# Fitting a nanobody to the helical surface of a DUF2789 protein

The surface covered by this nanobody was mostly helical, with a few loop residues alongside, and it mixed acidic side chains with arginines and nonpolar residues. It belonged to a DUF2789 domain-containing protein from Pseudomonadota. All structures and binding outcomes here were predicted by computer, and none was measured.

Target sequence: MDTSPHNFAALFKQLGLPNSHQEIDAFLAAHRLADGQALADAPFWNAAQAEFLREALEEDSDWAEEVDELACRLSR

Starting nanobody (VHH): EVQLLESGGGEVQPGGSLRLSCAASGFTRRTLASSWYRQAPGKQREWVSEIFSGGSTYYAESVKGRFTISRDNAKNTLYLQMSSLRAEDTAVYYCAKLDRLNPLTFKRHWGQGTLVTVKP

Structure prediction before any mutation:
Amino acid sequence: MDTSPHNFAALFKQLGLPNSHQEIDAFLAAHRLADGQALADAPFWNAAQAEFLREALEEDSDWAEEVDELACRLSR
Amino acid sequence: EVQLLESGGGEVQPGGSLRLSCAASGFTRRTLASSWYRQAPGKQREWVSEIFSGGSTYYAESVKGRFTISRDNAKNTLYLQMSSLRAEDTAVYYCAKLDRLNPLTFKRHWGQGTLVTVKP
């Protein structure tokens, strides 16, 4: 069943961000988490984005795997 | 306490192959990703490859097609199969694991490194 809507592009769409492959790569190149910085506390999120990310991680939501990957790629 | 121990480094001729291993112990939290980095003399450490907990793998452009990351979860061991080695691959190779410390924060743990030398 192709009902797995939780992929990286879907995460970007959920955050209200451009979500093509090129746009995602550009976002990841333009932003970085500092060592030890919580993902949701990064300065480049608006309040709604930060709250979504915080809740996804705190509640281990269906988005948690994609949000973890986002944190990882922003920490490279 | 988290411990990572790399092995498998050594000297090799250009075009040769090596397999690096990283034995992990002490991890009691959810590991999100395991990765290899390298640092050549006089250069900054650079990311090489990564495998996520779900199995997806990623590679730096400089190593795509030549290096393969894999893991054996039963042995808590991460591998890097290196082939078609070149002089520019000479570096100390580090394994790293990214762990979730709490719901909102992550920490990358590092091994001690293993030296790979590709002779001219």

Numbering is sequential along each chain and follows no antibody scheme. Every substitution was in the binder, and each round began from the running best.

## The CDR loops

Round 1 combined L32Y in CDR1 with R108T in CDR3, and predicted affinity decreased. Neither the starting design nor this variant could be placed reliably on the target, so no contacts explained the drop.

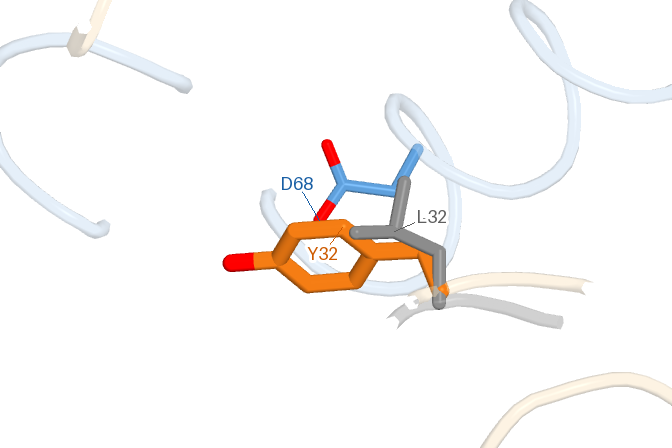
L32Y is shown with target D68, with the old side chain in gray, the new one in orange and the target in blue. Dashes in these pictures mark polar contacts in a single prediction; some don't hold up in repeat predictions, and the text doesn't count them.

Round 2 tried Y58D in CDR2 with R100F and R108L in CDR3. Computed binding went down. Adding an acid and removing two positive charges may have been a poor match for an acidic target, but the binding geometry remained uncertain.

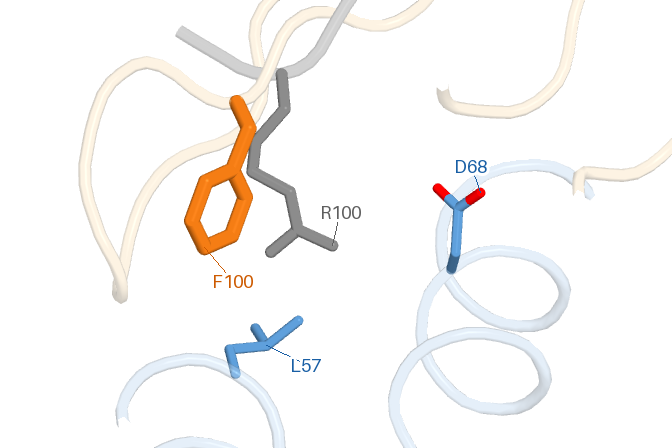
R100F is shown with target L57 and D68.

In round 3, Y58F, F106Y and R108Q left predicted affinity about the same. The set removed a hydroxyl from CDR2, added one to CDR3 and neutralized an arginine, without settling how the nanobody sat.

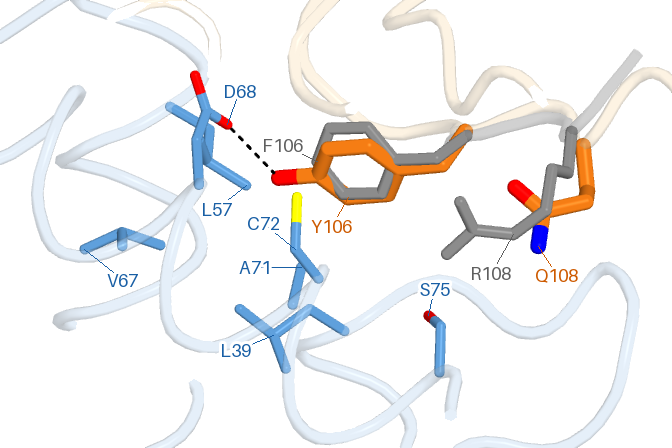
F106Y and R108Q appear with target L39, L57, V67, D68, A71, C72 and S75.

Round 4 changed CDR3 with R100K, P103V and L104Y, a set predicted to be tolerated without real gain. There were still no dependable contacts to compare, and the starting design remained the running best.

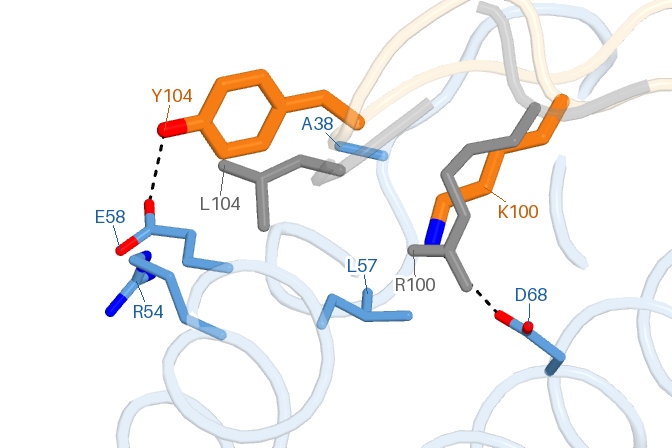
L104Y and R100K appear with target A38, R54, L57, E58 and D68.

## The target helix around D68, E69 and C72

Round 5 paired S56K in CDR2 with F106Y in CDR3. Predicted affinity increased, and both were carried forward. The complex now had a well-defined arrangement, in which binder K56 formed a salt bridge with target E69, while binder Y106 hydrogen-bonded to target D68 and rested against D68 and A71. Lysine offered reach and charge that serine lacked, and tyrosine added a hydrogen-bond donor to the ring. Both plausibly suited these acids, though neither was tested alone.

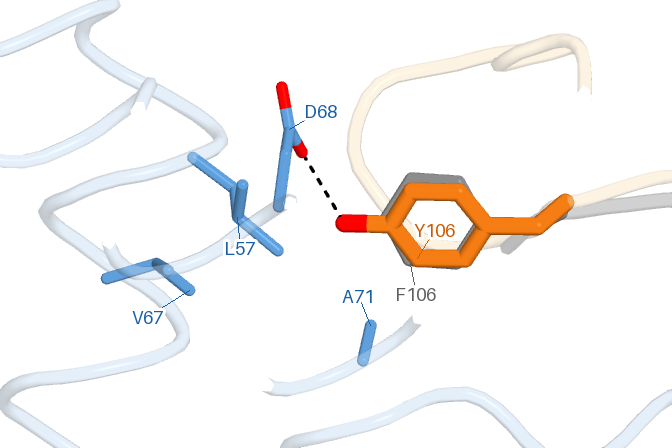
F106Y is shown with target L57, V67, D68 and A71.

Round 6 introduced F52K in CDR2 along with R100H and Y106E, and computed binding went down sharply. Binder F52 had lain across target E69, C72 and R73, while binder R100 had formed a salt bridge with target D68. The variant could no longer be positioned with confidence. It had lost the ring at 52, carried a mostly neutral histidine at 100 and had an acid where Y106 had met target D68, and any of these could have contributed.

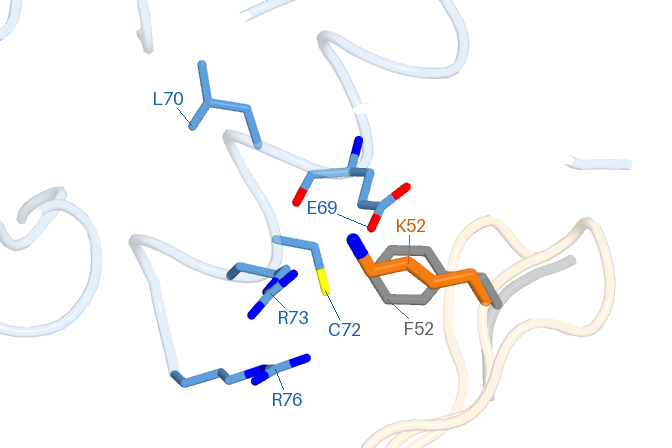
F52K, laid onto the earlier design's pose, is shown with target E69, L70, C72, R73 and R76.

Round 7 made the single CDR3 substitution L98F, which was predicted to be advantageous and joined the running best. Leucine had touched only target C72, whereas phenylalanine also reached A71 and S75. The broad ring probably covered these small side chains more fully. Elsewhere, binder L104 gained contact with target E58, while binder Y58 lost its packing against target E69 and binder R108 lost a hydrogen bond to target S75.

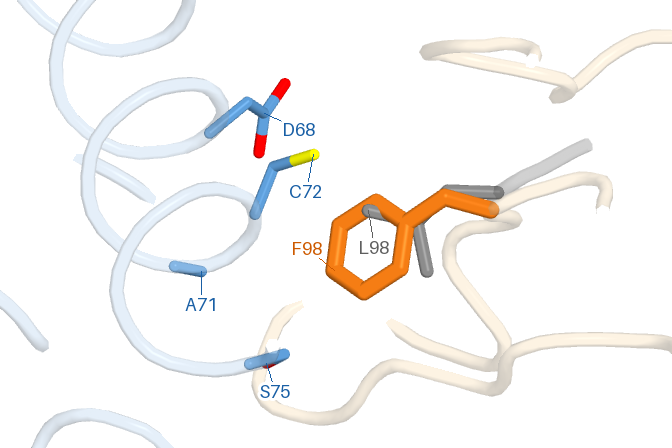
L98F is shown with target D68, A71, C72 and S75.

## The patch around target L39 and L57, and the edge at R76

Round 8 brought R100K, L104Y, Y106W and K107G into CDR3. Computed binding was essentially unchanged, and the set was not kept. Binder K100 preserved the salt bridge to target D68, and binder Y104 kept the backbone hydrogen bond to target L39 but lost contact with target R54. Binder W106 retained the tyrosine's contacts, reached target L39, L57 and V67, and made a backbone hydrogen bond with target G36. Binder R108 regained hydrogen bonding to target S75, while position 107 had no lasting contact either way. The added contacts brought no net predicted benefit.

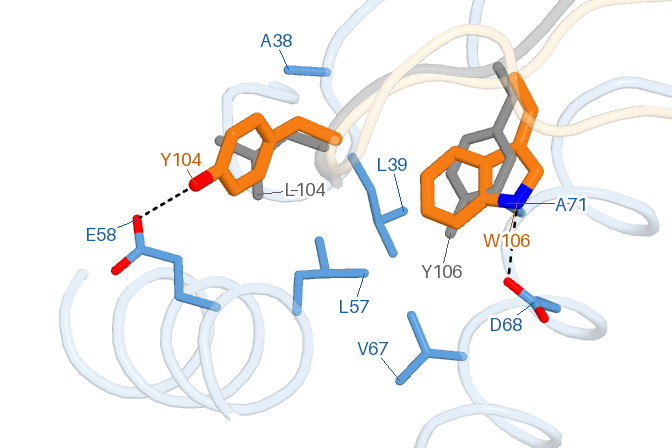
Y106W and L104Y appear with target A38, L39, L57, E58, V67, D68 and A71.

Round 9 combined L32H, Y58W, F98V and L104D and was predicted to be severely damaging. The nanobody no longer had a reliable placement. All the replaced residues had touched the target: L32 at target D68, Y58 at target E69 and R73, F98 around target C72, and L104 at target L39, R54, L57 and E58. Shrinking the ring at 98 and putting aspartate near target E58 were plausible costs, but the blame could not be divided.

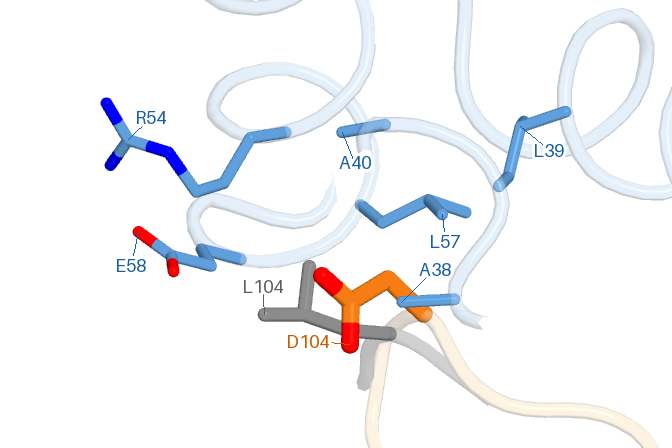
L104D is shown with target A38, L39, A40, R54, L57 and E58.

With L104Y and Y106W in round 10, predicted affinity decreased. Binder Y104 gained a hydrogen bond to target E58 but gave up leucine's contacts with target R54 and L57. Binder W106 reached target L39 and L57 and still hydrogen-bonded to target D68, though it no longer packed against it. The same pair had been neutral in round 8, which suggested that R100K, K107G or both had offset a cost there.

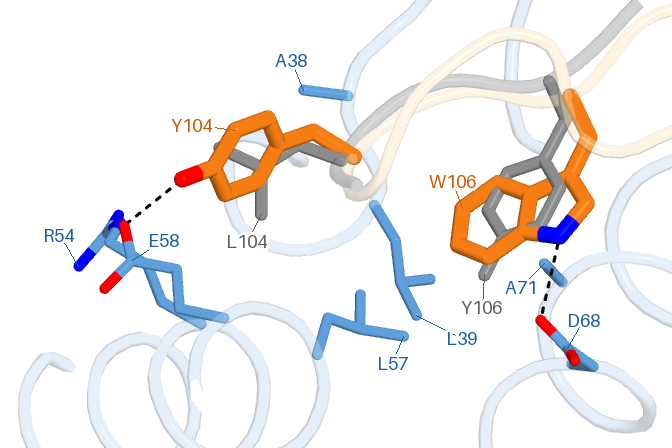
Y106W and L104Y appear with target A38, L39, R54, L57, E58, D68 and A71.

Round 11 tested E50Y and F52R in CDR2 with K107R in CDR3. Computed binding went down steeply, and the arrangement of the complex became uncertain. Binder E50 had formed a salt bridge with target R76, which tyrosine could not reproduce, and F52R replaced the ring over target E69 and C72 with a positive charge. These seemed likelier causes than the conservative change at 107, which had lacked a steady partner.

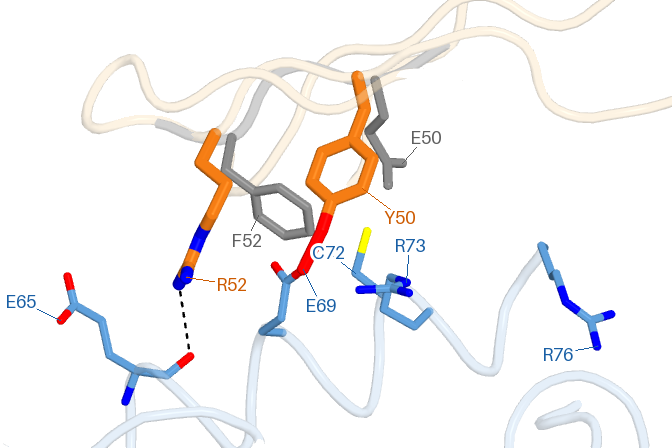
F52R and E50Y appear with target E65, E69, C72, R73 and R76.

Round 12 made F52Y, P103Y and Y106F, and predicted affinity decreased. The new tyrosines kept their predecessors' contacts, 52 with target E69 and C72, and 103 with target E58. Binder F106 gained contact with target L57 but lacked the hydroxyl that had bonded to target D68, one possible reason for the drop. Binder Y58 also lost contact with target R73, as did binder L104 with target R54.

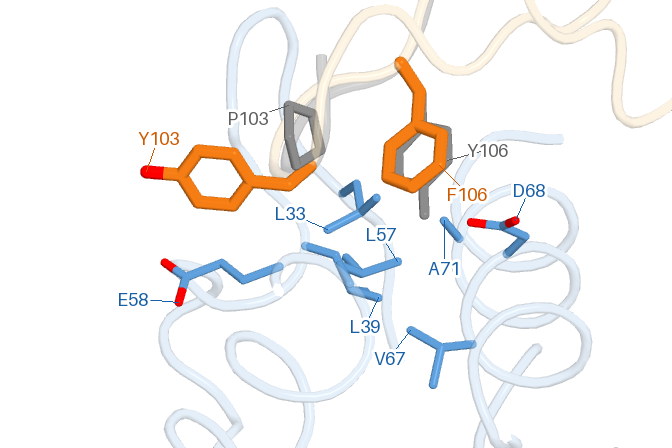
Y106F and P103Y appear with target residues including L39, L57, E58, D68 and A71.

## Side chains over target D68 and C72

In round 13, L32I, R100K and L101V were made together. Computed binding went up, and all three entered the running best. Binder I32 touched target D68 as leucine had, while binder K100 kept the salt bridge to that aspartate and also lay against it. Position 101 had no persistent contact before or after. A closer fit around target D68 may have outweighed the loss of binder L104's backbone hydrogen bond with target L39, but no single substitution could be credited.

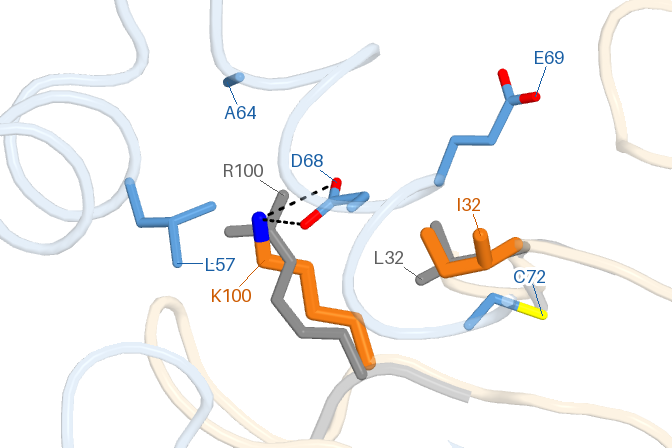
R100K and L32I appear with target L57, A64, D68, E69 and C72.

Round 14 tried F52L with F98L, a pair predicted to be damaging. Binder position 52 had spanned target E69, C72 and R73 but now met only E69. Position 98 kept target C72 and lost A71 and S75. Although binder R108 picked up a hydrogen bond to target S75, the leucines apparently covered too little of the helix, consistent with round 7.

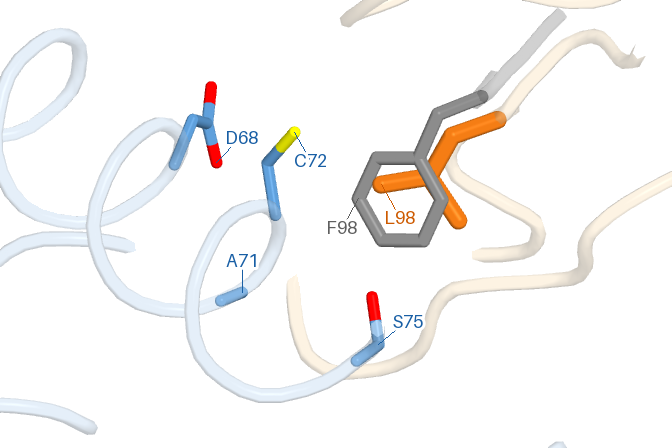
F98L is shown with target D68, A71, C72 and S75.

Round 15 tested F52Y alone, and predicted affinity held about level, so phenylalanine stayed. Tyrosine still lay over target E69 and C72, though it lost contact with R73. Either ring seemed adequate here, which pointed toward P103Y or Y106F as the cost in round 12, albeit on a different background.

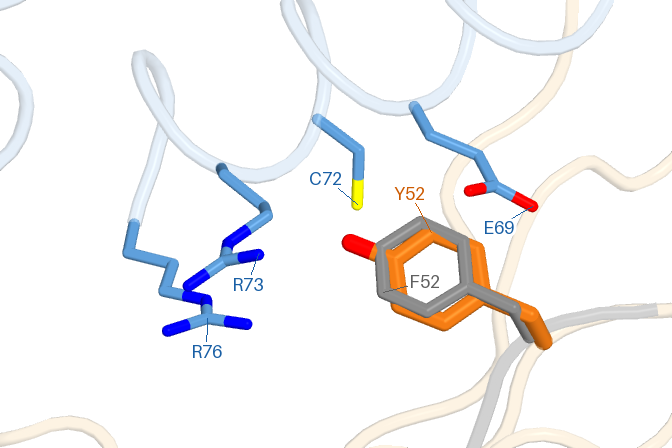
F52Y is shown with target E69, C72, R73 and R76.

Round 16 combined I32F, E50D, F52L and Y106W, and predicted affinity decreased greatly. Binder F32 still touched target D68, and binder D50 kept the salt bridge to target R76 while adding contact with C72. Binder A33 and R108 also gained contacts, with target C72 and the S75 backbone respectively. However, binder W106 met only target A71, binder K100 stopped packing against target D68, and binder L52 and L104 lost target R73 and E58 respectively. The bulkier rings may have disturbed the fit around target D68, although the substitutions were not separated.

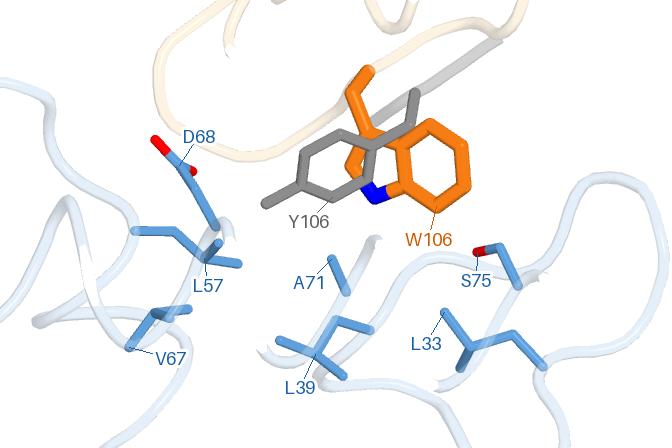
Y106W is shown with target residues including L39, L57, V67, D68 and A71.

## The flanks at target E58 and E65

Round 17 introduced G54T and T57I in CDR2 with D99V and L104Y in CDR3. Computed binding went up, and all four were kept. Binder T54 reached target E65, where glycine had made no stable contact. Binder Y104 gave up target R54 and L57, but hydrogen-bonded to target E58 and restored the backbone bond with target L39. Binder R108 gained a hydrogen bond to the backbone of target C72. Binder positions 57 and 99 had no steady partners before or after, so contacts could not explain any part they played. L104Y had also appeared in neutral and unfavorable sets, so the gain could be assigned only to the combination.

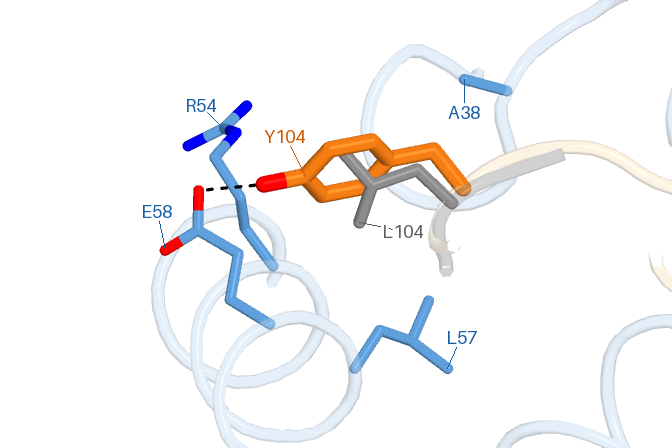
L104Y is shown with target A38, R54, L57 and E58.

## The whole interface

The round 17 design was the best overall, with far higher predicted affinity than the start and a confidently modelled interface. It carried L32I, G54T, S56K, T57I, L98F, D99V, R100K, L101V, L104Y and F106Y.

Final nanobody: EVQLLESGGGEVQPGGSLRLSCAASGFTRRTIASSWYRQAPGKQREWVSEIFSTGKIYYAESVKGRFTISRDNAKNTLYLQMSSLRAEDTAVYYCAKFVKVNPYTYKRHWGQGTLVTVKP

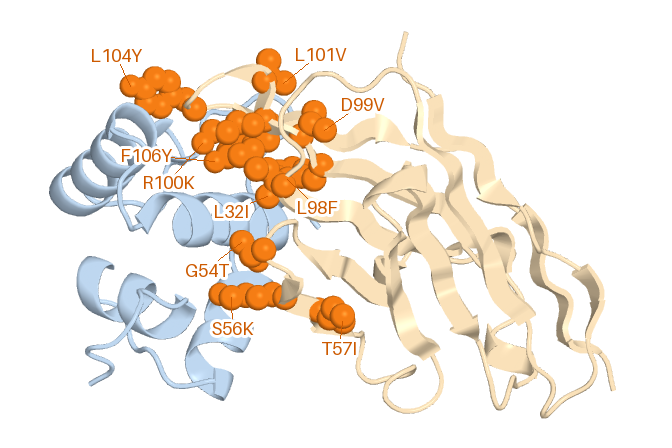
The whole final complex is shown with the target in pale blue, the binder in pale orange and the side chains that differ from the start as orange spheres.

The predictions favored aromatic cover over the helix around target C72. Phenylalanine at binder position 98 had the clearest support, having improved computed binding on its own, and position 52 accepted phenylalanine or tyrosine. Around those rings, the favored designs met the target's acids with positive charges and hydroxyls: binder K100 and Y106 at target D68, with the aliphatic binder I32 alongside, and binder K56 and Y58 at target E69.

At the edges, binder E50 and framework W47 met target R76, binder R30 paired with target D60, and binder T54 and T105 touched target E65 and A38. Position 104 suited leucine or, depending on the accompanying substitutions, tyrosine.

The evidence on what to avoid came from combined substitutions and was therefore less certain. The predictions disfavored sets that put smaller aliphatic residues at binder 52 or 98, a positive charge at 52, an acid at 58, 104 or 106, or a ring at 32, 50 or 100. Tryptophan at 106 never featured in a gain. Overall, they favored a binder that kept its rings over target C72 and gave target D68, E69 and R76 closely fitting partners of opposite charge.